# Minibinder design against TsaE

The target was the tRNA threonylcarbamoyladenosine biosynthesis protein TsaE from Candidatus Zambryskibacteria.

Target sequence: MKATVVVLQGELGSGKTAFAKALGKMMGINEHIVSPTFVIMKSYNIDWKGFKKLIHVDAYRIESESELLNLGWNELVENPQHLILIEWPERVEGILPKDSRRIFFKHEI

Starting minibinder: ERLIIKFQYLDEDGDERSRELVVDINLSPEEINEAAKEIVEDLFGELDEDDDDLVAAELFAIALIYAPLEEKEEQ

Structure prediction before any mutation:
Amino acid sequence: MKATVVVLQGELGSGKTAFAKALGKMMGINEHIVSPTFVIMKSYNIDWKGFKKLIHVDAYRIESESELLNLGWNELVENPQHLILIEWPERVEGILPKDSRRIFFKHEI
Amino acid sequence: ERLIIKFQYLDEDGDERSRELVVDINLSPEEINEAAKEIVEDLFGELDEDDDDLVAAELFAIALIYAPLEEKEEQ
Repeated sequence: MKATVVVLQGELGSGKTAFAKALGKMMGINEHIVSPTFVIMKSYNIDWKGFKKLIHVDAYRIESESELLNLGWNELVENPQHLILIEWPERVEGILPKDSRRIFFKHEI
Repeated sequence: ERLIIKFQYLDEDGDERSRELVVDINLSPEEINEAAKEIVEDLFGELDEDDDDLVAAELFAIALIYAPLEEKEEQ
């Protein structure tokens, strides 16, 4: 069993951060959730559908997959109690699980 | 103006599946909730709690309810 990885794709202002905030509120997270652009990832303790941690990753500033690996990505994805949200996956696609779920957000005029 | 939300995942057989919602983001919260109920009932009508798709369906339902509210907080 492995972590559940959910990839959030879309332009700035497309709904990604609001989705993460809403999900956090539903899970009972009392902290204000913001995209962790500068620190790359932040963990929250939860108790939802068997998940014990919500891990929010923002790969916008990552230049190579090695940076995410050095933060312990492989260990994070091997724990089935982890729910991982990742924004801006483009530079780390090669290390994302193949069974990652993807949510695409697009404004259309 | 519309918000398009697409969920894409692999089912237990390894086949790609996707579900898509198109939402007029000018709808009231009540109108969005009614549209979401219809879509969730359509999606969940063939799912139970043990189905592999349940997590995706719940994330889809959350996206239906909350994504239209984000617009004021974005750059």

All structures and binding effects here were predicted by computation, not measured.

## 1. K6F+Q8T+Y66L

Predicted affinity was lower for K6F+Q8T+Y66L than for the starting design. Binder K6 and Q8, in the first strand, had made backbone hydrogen bonds with target F104 and R102, while Y66, in the second helix, had rested on target A22. The mutant could not be placed reliably, leaving the cause unclear.

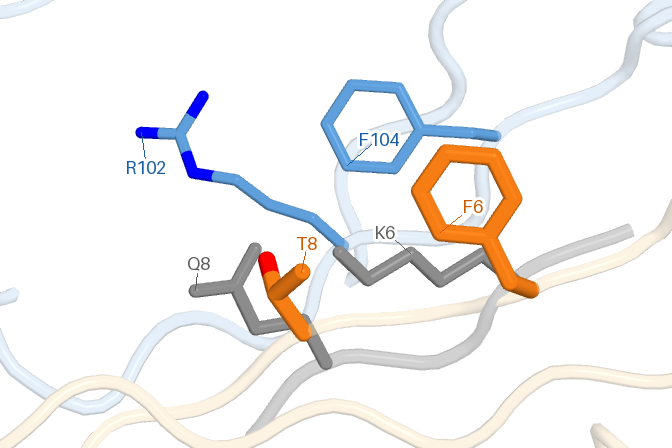
Q8T and K6F near target R102 and F104, with old side chains gray, new ones orange and target residues blue. The close-ups each come from a single predicted structure, whose polar contacts are dashed; the text counts only contacts that most of the models share.

## 2. R2M+Q8N+E70Y

R2M+Q8N+E70Y came out behind in the prediction. Binder R2 and Q8 had paired with the target backbone at E108 and R102, and E70 had lain against target A18. Tyrosine may have been too bulky there, but no dependable complex emerged to show it.

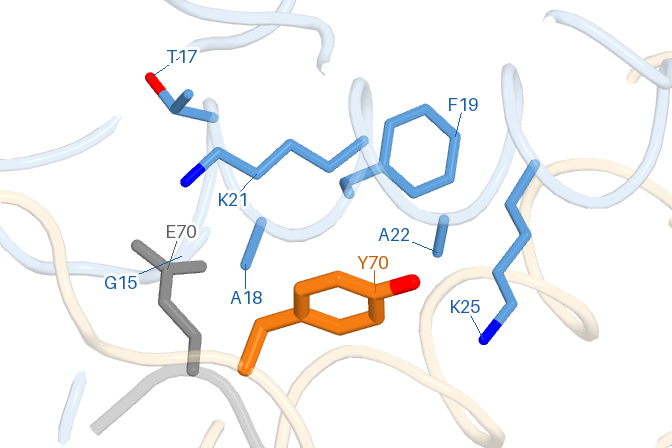
E70Y near target G15, A18, F19 and A22.

## 3. I4T+K6R+E70A

With I4T+K6R+E70A, predicted affinity was higher, and this mutant became the running best. Binder T4 kept its backbone bond to target K106 but lost isoleucine's packing on E108, plausibly a small sacrifice of hydrophobic contact with a charged residue. Binder R6 still paired with and packed on target F104, and A70 still touched target A18. Binder E1 gained a hydrogen bond to target H107. No single mutation could be credited.

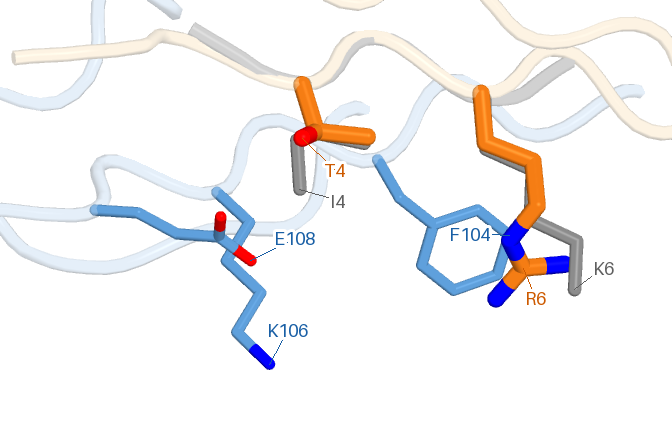
I4T and K6R beside target F104, K106 and E108.

## 4. R2P+Y66H

R2P+Y66H fell behind the running best in the prediction. Binder R2 had held target E108 through a backbone bond and a salt bridge, and Y66 had covered target A22 and M26. Proline lacks both the charge and a backbone NH, a possible cause, though the mutant's position was uncertain.

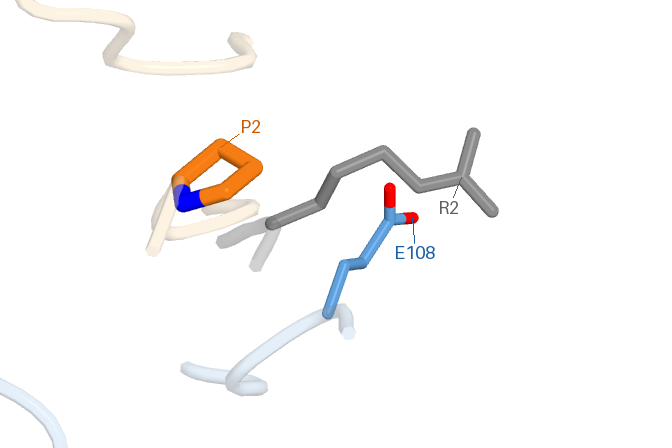
R2P opposite target E108.

## 5. R6L+Q8D+E73Y

For R6L+Q8D+E73Y, predicted affinity was much lower. The mutations replaced binder R6 and Q8, which both leaned on target F104, and removed the charge behind binder E73's salt bridge with target K25. Without a trustworthy structure, these effects could not be separated.

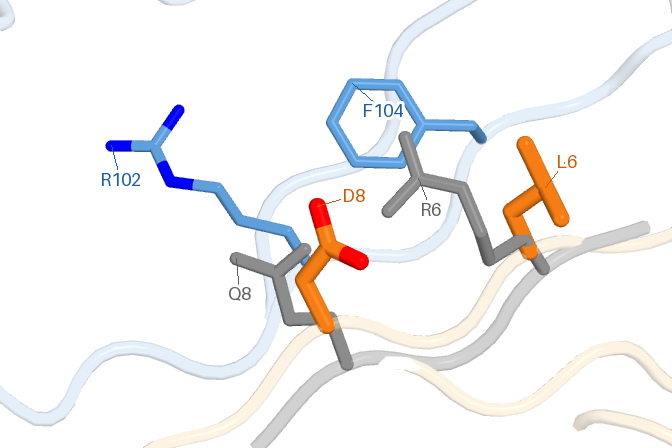
Q8D and R6L near target R102 and F104.

## 6. R6F+Y9F

The prediction put R6F+Y9F behind. Binder R6 had packed on target F104, and Y9 on target R101. Although two phenylalanines can stack, an aromatic ring facing F104 yielded no convincing complex here.

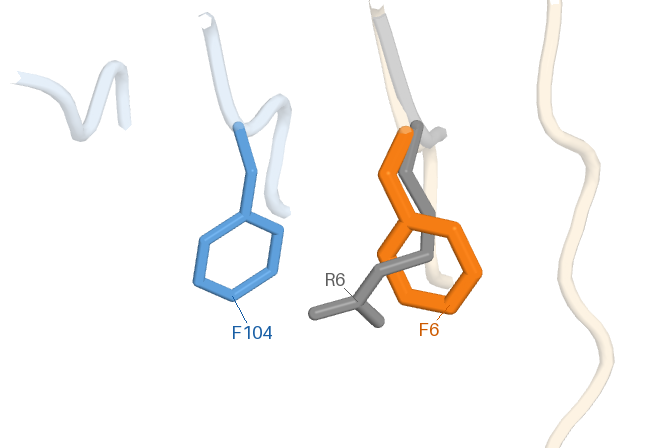
R6F beside target F104.

## 7. T4A+A63Y

T4A+A63Y had lower predicted affinity. Binder T4 had paired with target K106, and helical A63 had sat against target F19. Alanine favors strands less than threonine does, and tyrosine might have crowded F19, but the binding geometry was too uncertain to confirm either idea.

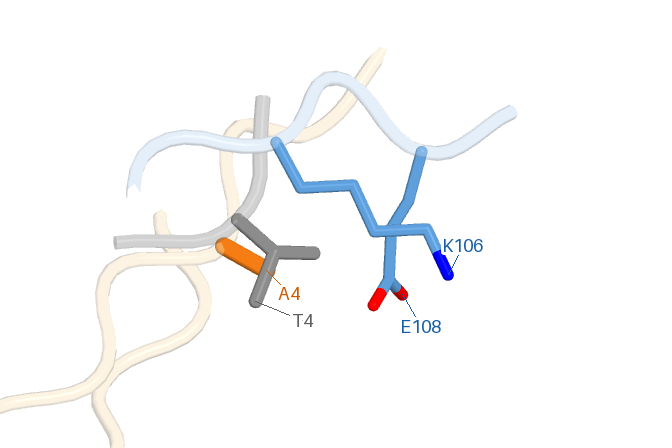
T4A near target K106 and E108.

## 8. L3I+R6Y

L3I+R6Y came out far behind in the prediction, with no reliable placement. Binder L3 had only grazed target S14, K106 and H107, whereas R6 had paired with target F104. Every hydrophobic or aromatic replacement at position 6 had now fared poorly, though always alongside other mutations.

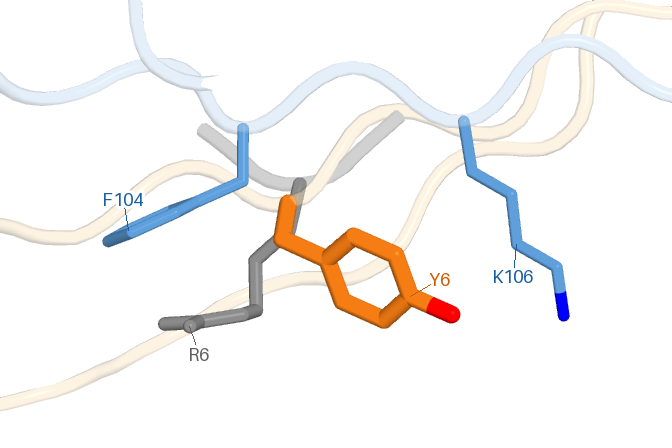
R6Y near target F104 and K106.

## 9. E1V+L3A+I62P

Predicted affinity was lower with E1V+L3A+I62P. Binder E1 had hydrogen-bonded to target H107, L3 had made only slight contact, and I62 had packed on target F19, L23 and M26. Proline could have disrupted the helix over this hydrophobic patch, although the new contacts remained unresolved.

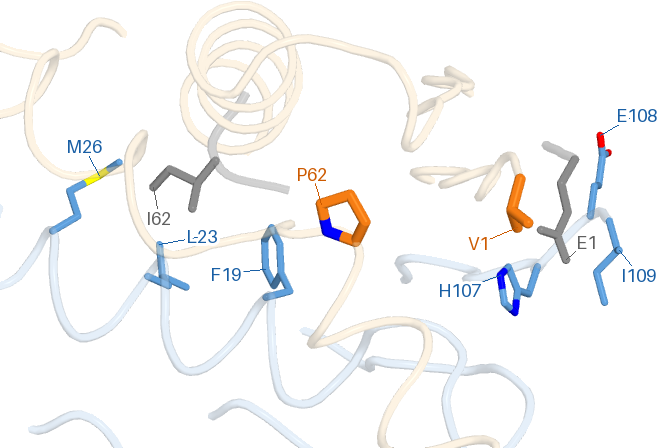
E1V and I62P with target F19, L23, M26, H107 and I109.

## 10. Y66E

Y66E came out ahead in the prediction and became the running best. Glutamate kept tyrosine's contact with target A22 but no longer reached M26. Elsewhere, binder D52 gained a hydrogen bond to target T4, V55 met target F51, and A56 met target R101, while binder F7 and L10 left target I103 and D99. Removing the ring may have let the helix settle differently, since the local contacts alone did not explain the gain.

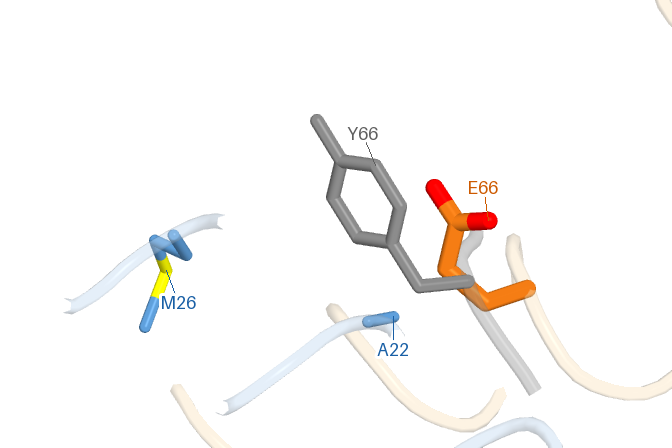
Y66E beside target A22 and M26.

## 11. L3M+E58A+I62V

L3M+E58A+I62V gave much lower predicted affinity. Binder L3 had packed on target H107, I62 on target F19 and M26, and E58 had formed a salt bridge with target K49. Alanine cannot make that bridge, a plausible cost, but the modelled complex was too doubtful to tell.

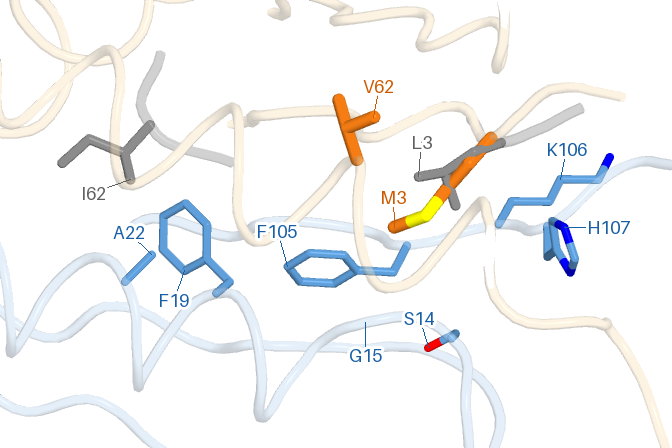
L3M and I62V near target F19, A22, F105 and H107.

## 12. Q8M+A56L

In the prediction, Q8M+A56L finished far behind. Binder Q8 had paired with target R102, and A56 had sat against target R101. Leucine may not have fitted the space that alanine occupied, though no credible arrangement was found to check this.

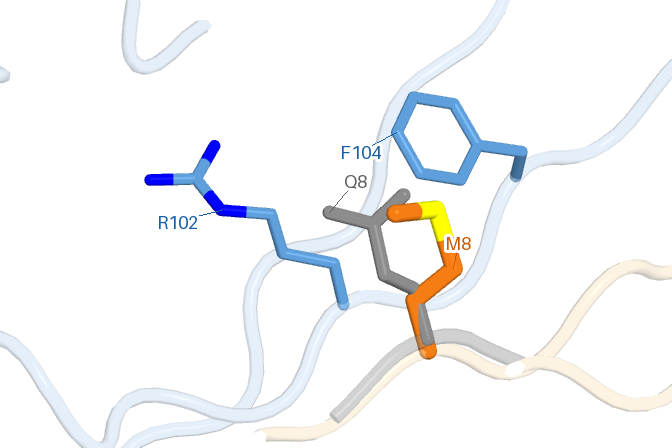
Q8M near target R102 and F104.

## 13. R2K+A67K+E71Y

Predicted affinity was far lower for R2K+A67K+E71Y. Binder R2 had formed a salt bridge with target E108, A67 had nestled against target G15 and F105, and E71 had brushed target G13 to G15 and H107. Position 2 kept its charge, so the larger helix residues were plausible causes, but the mutant's placement was unsettled.

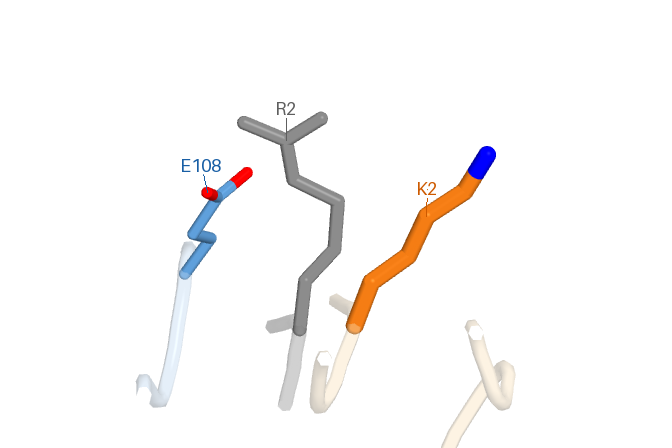
R2K opposite target E108.

## 14. D52K

D52K came out well behind in the prediction. In a binder loop, D52 had hydrogen-bonded to target T4, whereas lysine found no lasting partner. The binder shifted, losing the salt bridge from its D53 to target R101 and the packing of its V55 on target W48 and F51. New contacts, including binder L43 with target R101, did not compensate. The charge reversal may have been unfavorable near that arginine.

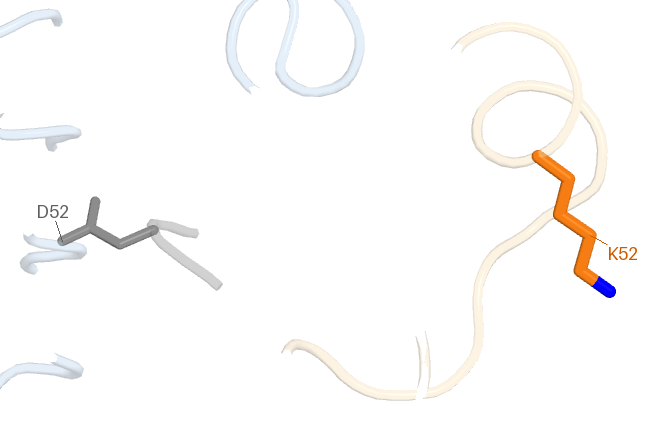
D52K, with the old binder laid onto the new pose and no target residue close enough to draw.

## 15. E1N+Q8D

Higher predicted affinity made E1N+Q8D the running best. Binder N1 kept the hydrogen bond to target H107 but no longer packed on H107 or I109. Binder D8 preserved the backbone bond to target R102 and the packing on F104. An acid might suit that basic neighbor, though no salt bridge appeared, and Q8D had also been in unfavorable mutant 5. Binder V55 gained packing on target T4 as D52 lost its hydrogen bond there, suggesting that bond was dispensable.

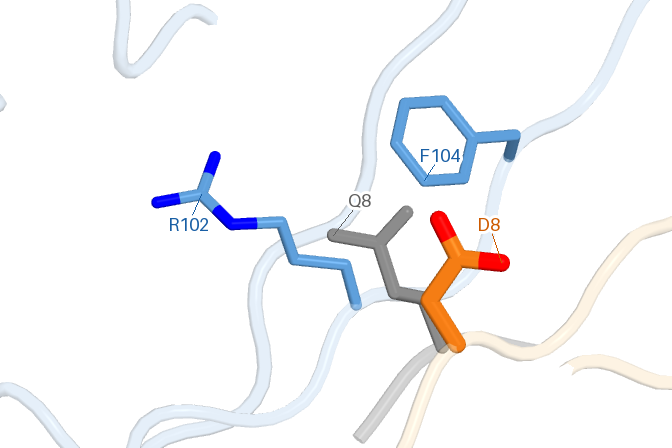
Q8D beside target R102 and F104.

## 16. D51S+I62V

D51S+I62V moved ahead in the prediction and was carried forward as the running best. Binder position 51, in a loop, had no persistent target contact before or after. The smaller V62 kept target F19 and M26 and added L23. Binder A56, E66 and A67 gained target V6, A18 and L12, respectively, while L59 left F19. The helix may have seated more snugly, but I62V had also appeared in unfavorable mutant 11 and was never tested alone.

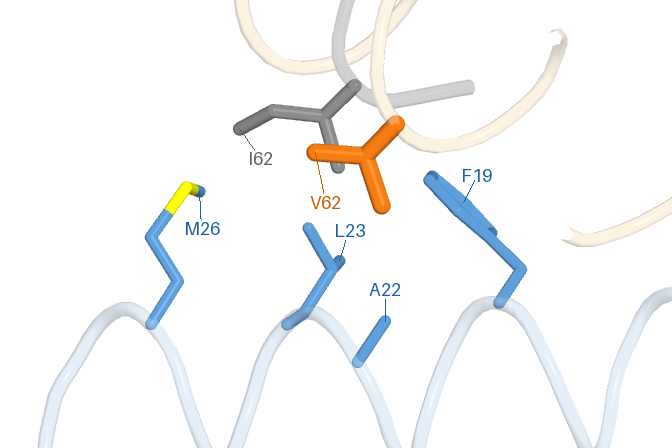
I62V against target F19, A22, L23 and M26.

## 17. D52K+I65F

With D52K+I65F, predicted affinity was much lower. Binder D52 had only skimmed target R101, and neither new side chain held onto the target. The binder again shifted its L43 onto R101, losing the D53 salt bridge and V55's packing on target T4 and W48. The resemblance to mutant 14 pointed to the lysine.

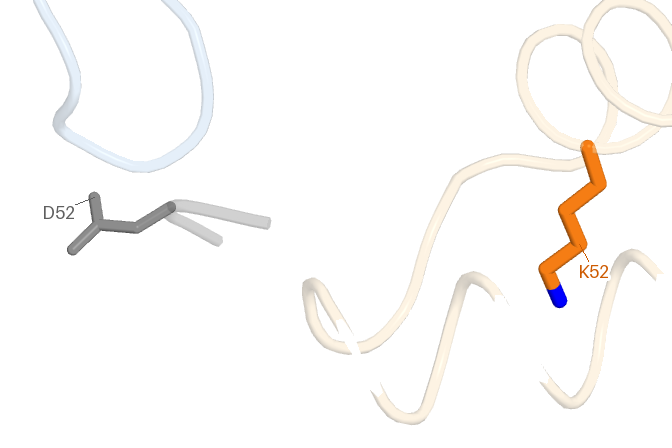
D52K in the old binder laid onto the new pose, with no target residue near enough to show.

## 18. L3M+L59I+A67S

The prediction left L3M+L59I+A67S far behind. Binder M3 made only glancing contacts where leucine had packed on target L12 and H107. Binder I59 kept target L23 and traded V6 for F19, W48 and L83, while S67 lost alanine's contacts with target L12 and G15. Hydrogen bonds from binder A70 and E71 to target S14 also vanished, suggesting that the helix end had loosened.

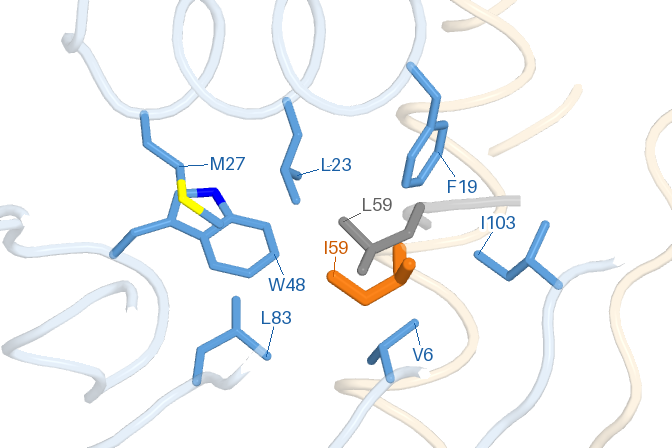
L59I among target V6, F19, L23, W48 and L83.

## What the predictions favor

The overall best was mutant 16, carrying E1N+I4T+K6R+Q8D+D51S+I62V+Y66E+E70A. It had a confidently modelled interface and much higher predicted affinity than the start.

Final sequence: NRLTIRFDYLDEDGDERSRELVVDINLSPEEINEAAKEIVEDLFGELDEDSDDLVAAELFAVALIEAPLAEKEEQ

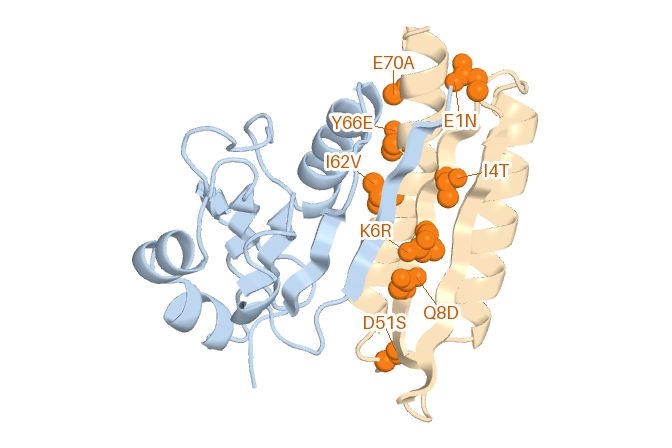
The final complex, with the target pale blue, the binder pale orange and the changed side chains as orange spheres.

The predictions favored a binder strand pairing through positions 2, 4, 6 and 8 with target E108, K106, F104 and R102. Polar side chains suited these positions, including arginine at 2 for a salt bridge. On the strand's other face, binder L3 and I5 packed on target L12 and F105.

Along the helix, they favored aliphatic residues at binder 55, 59 and 62 against target V6, F19, L23, M26 and W48, with alanines at 56, 63 and 67. Acidic residues bordered this core: binder D53 met target R101, E58 met K49, E66 lay on A18 and A22, and E71 hydrogen-bonded to S14, G15 and H107.

The clearest things to avoid in the predictions were lysine at binder 52 and keeping tyrosine rather than glutamate at 66. Hydrophobic residues at 6, prolines in the strand or helix, and enlarging those three alanines also looked unfavorable, but were tested only in combinations.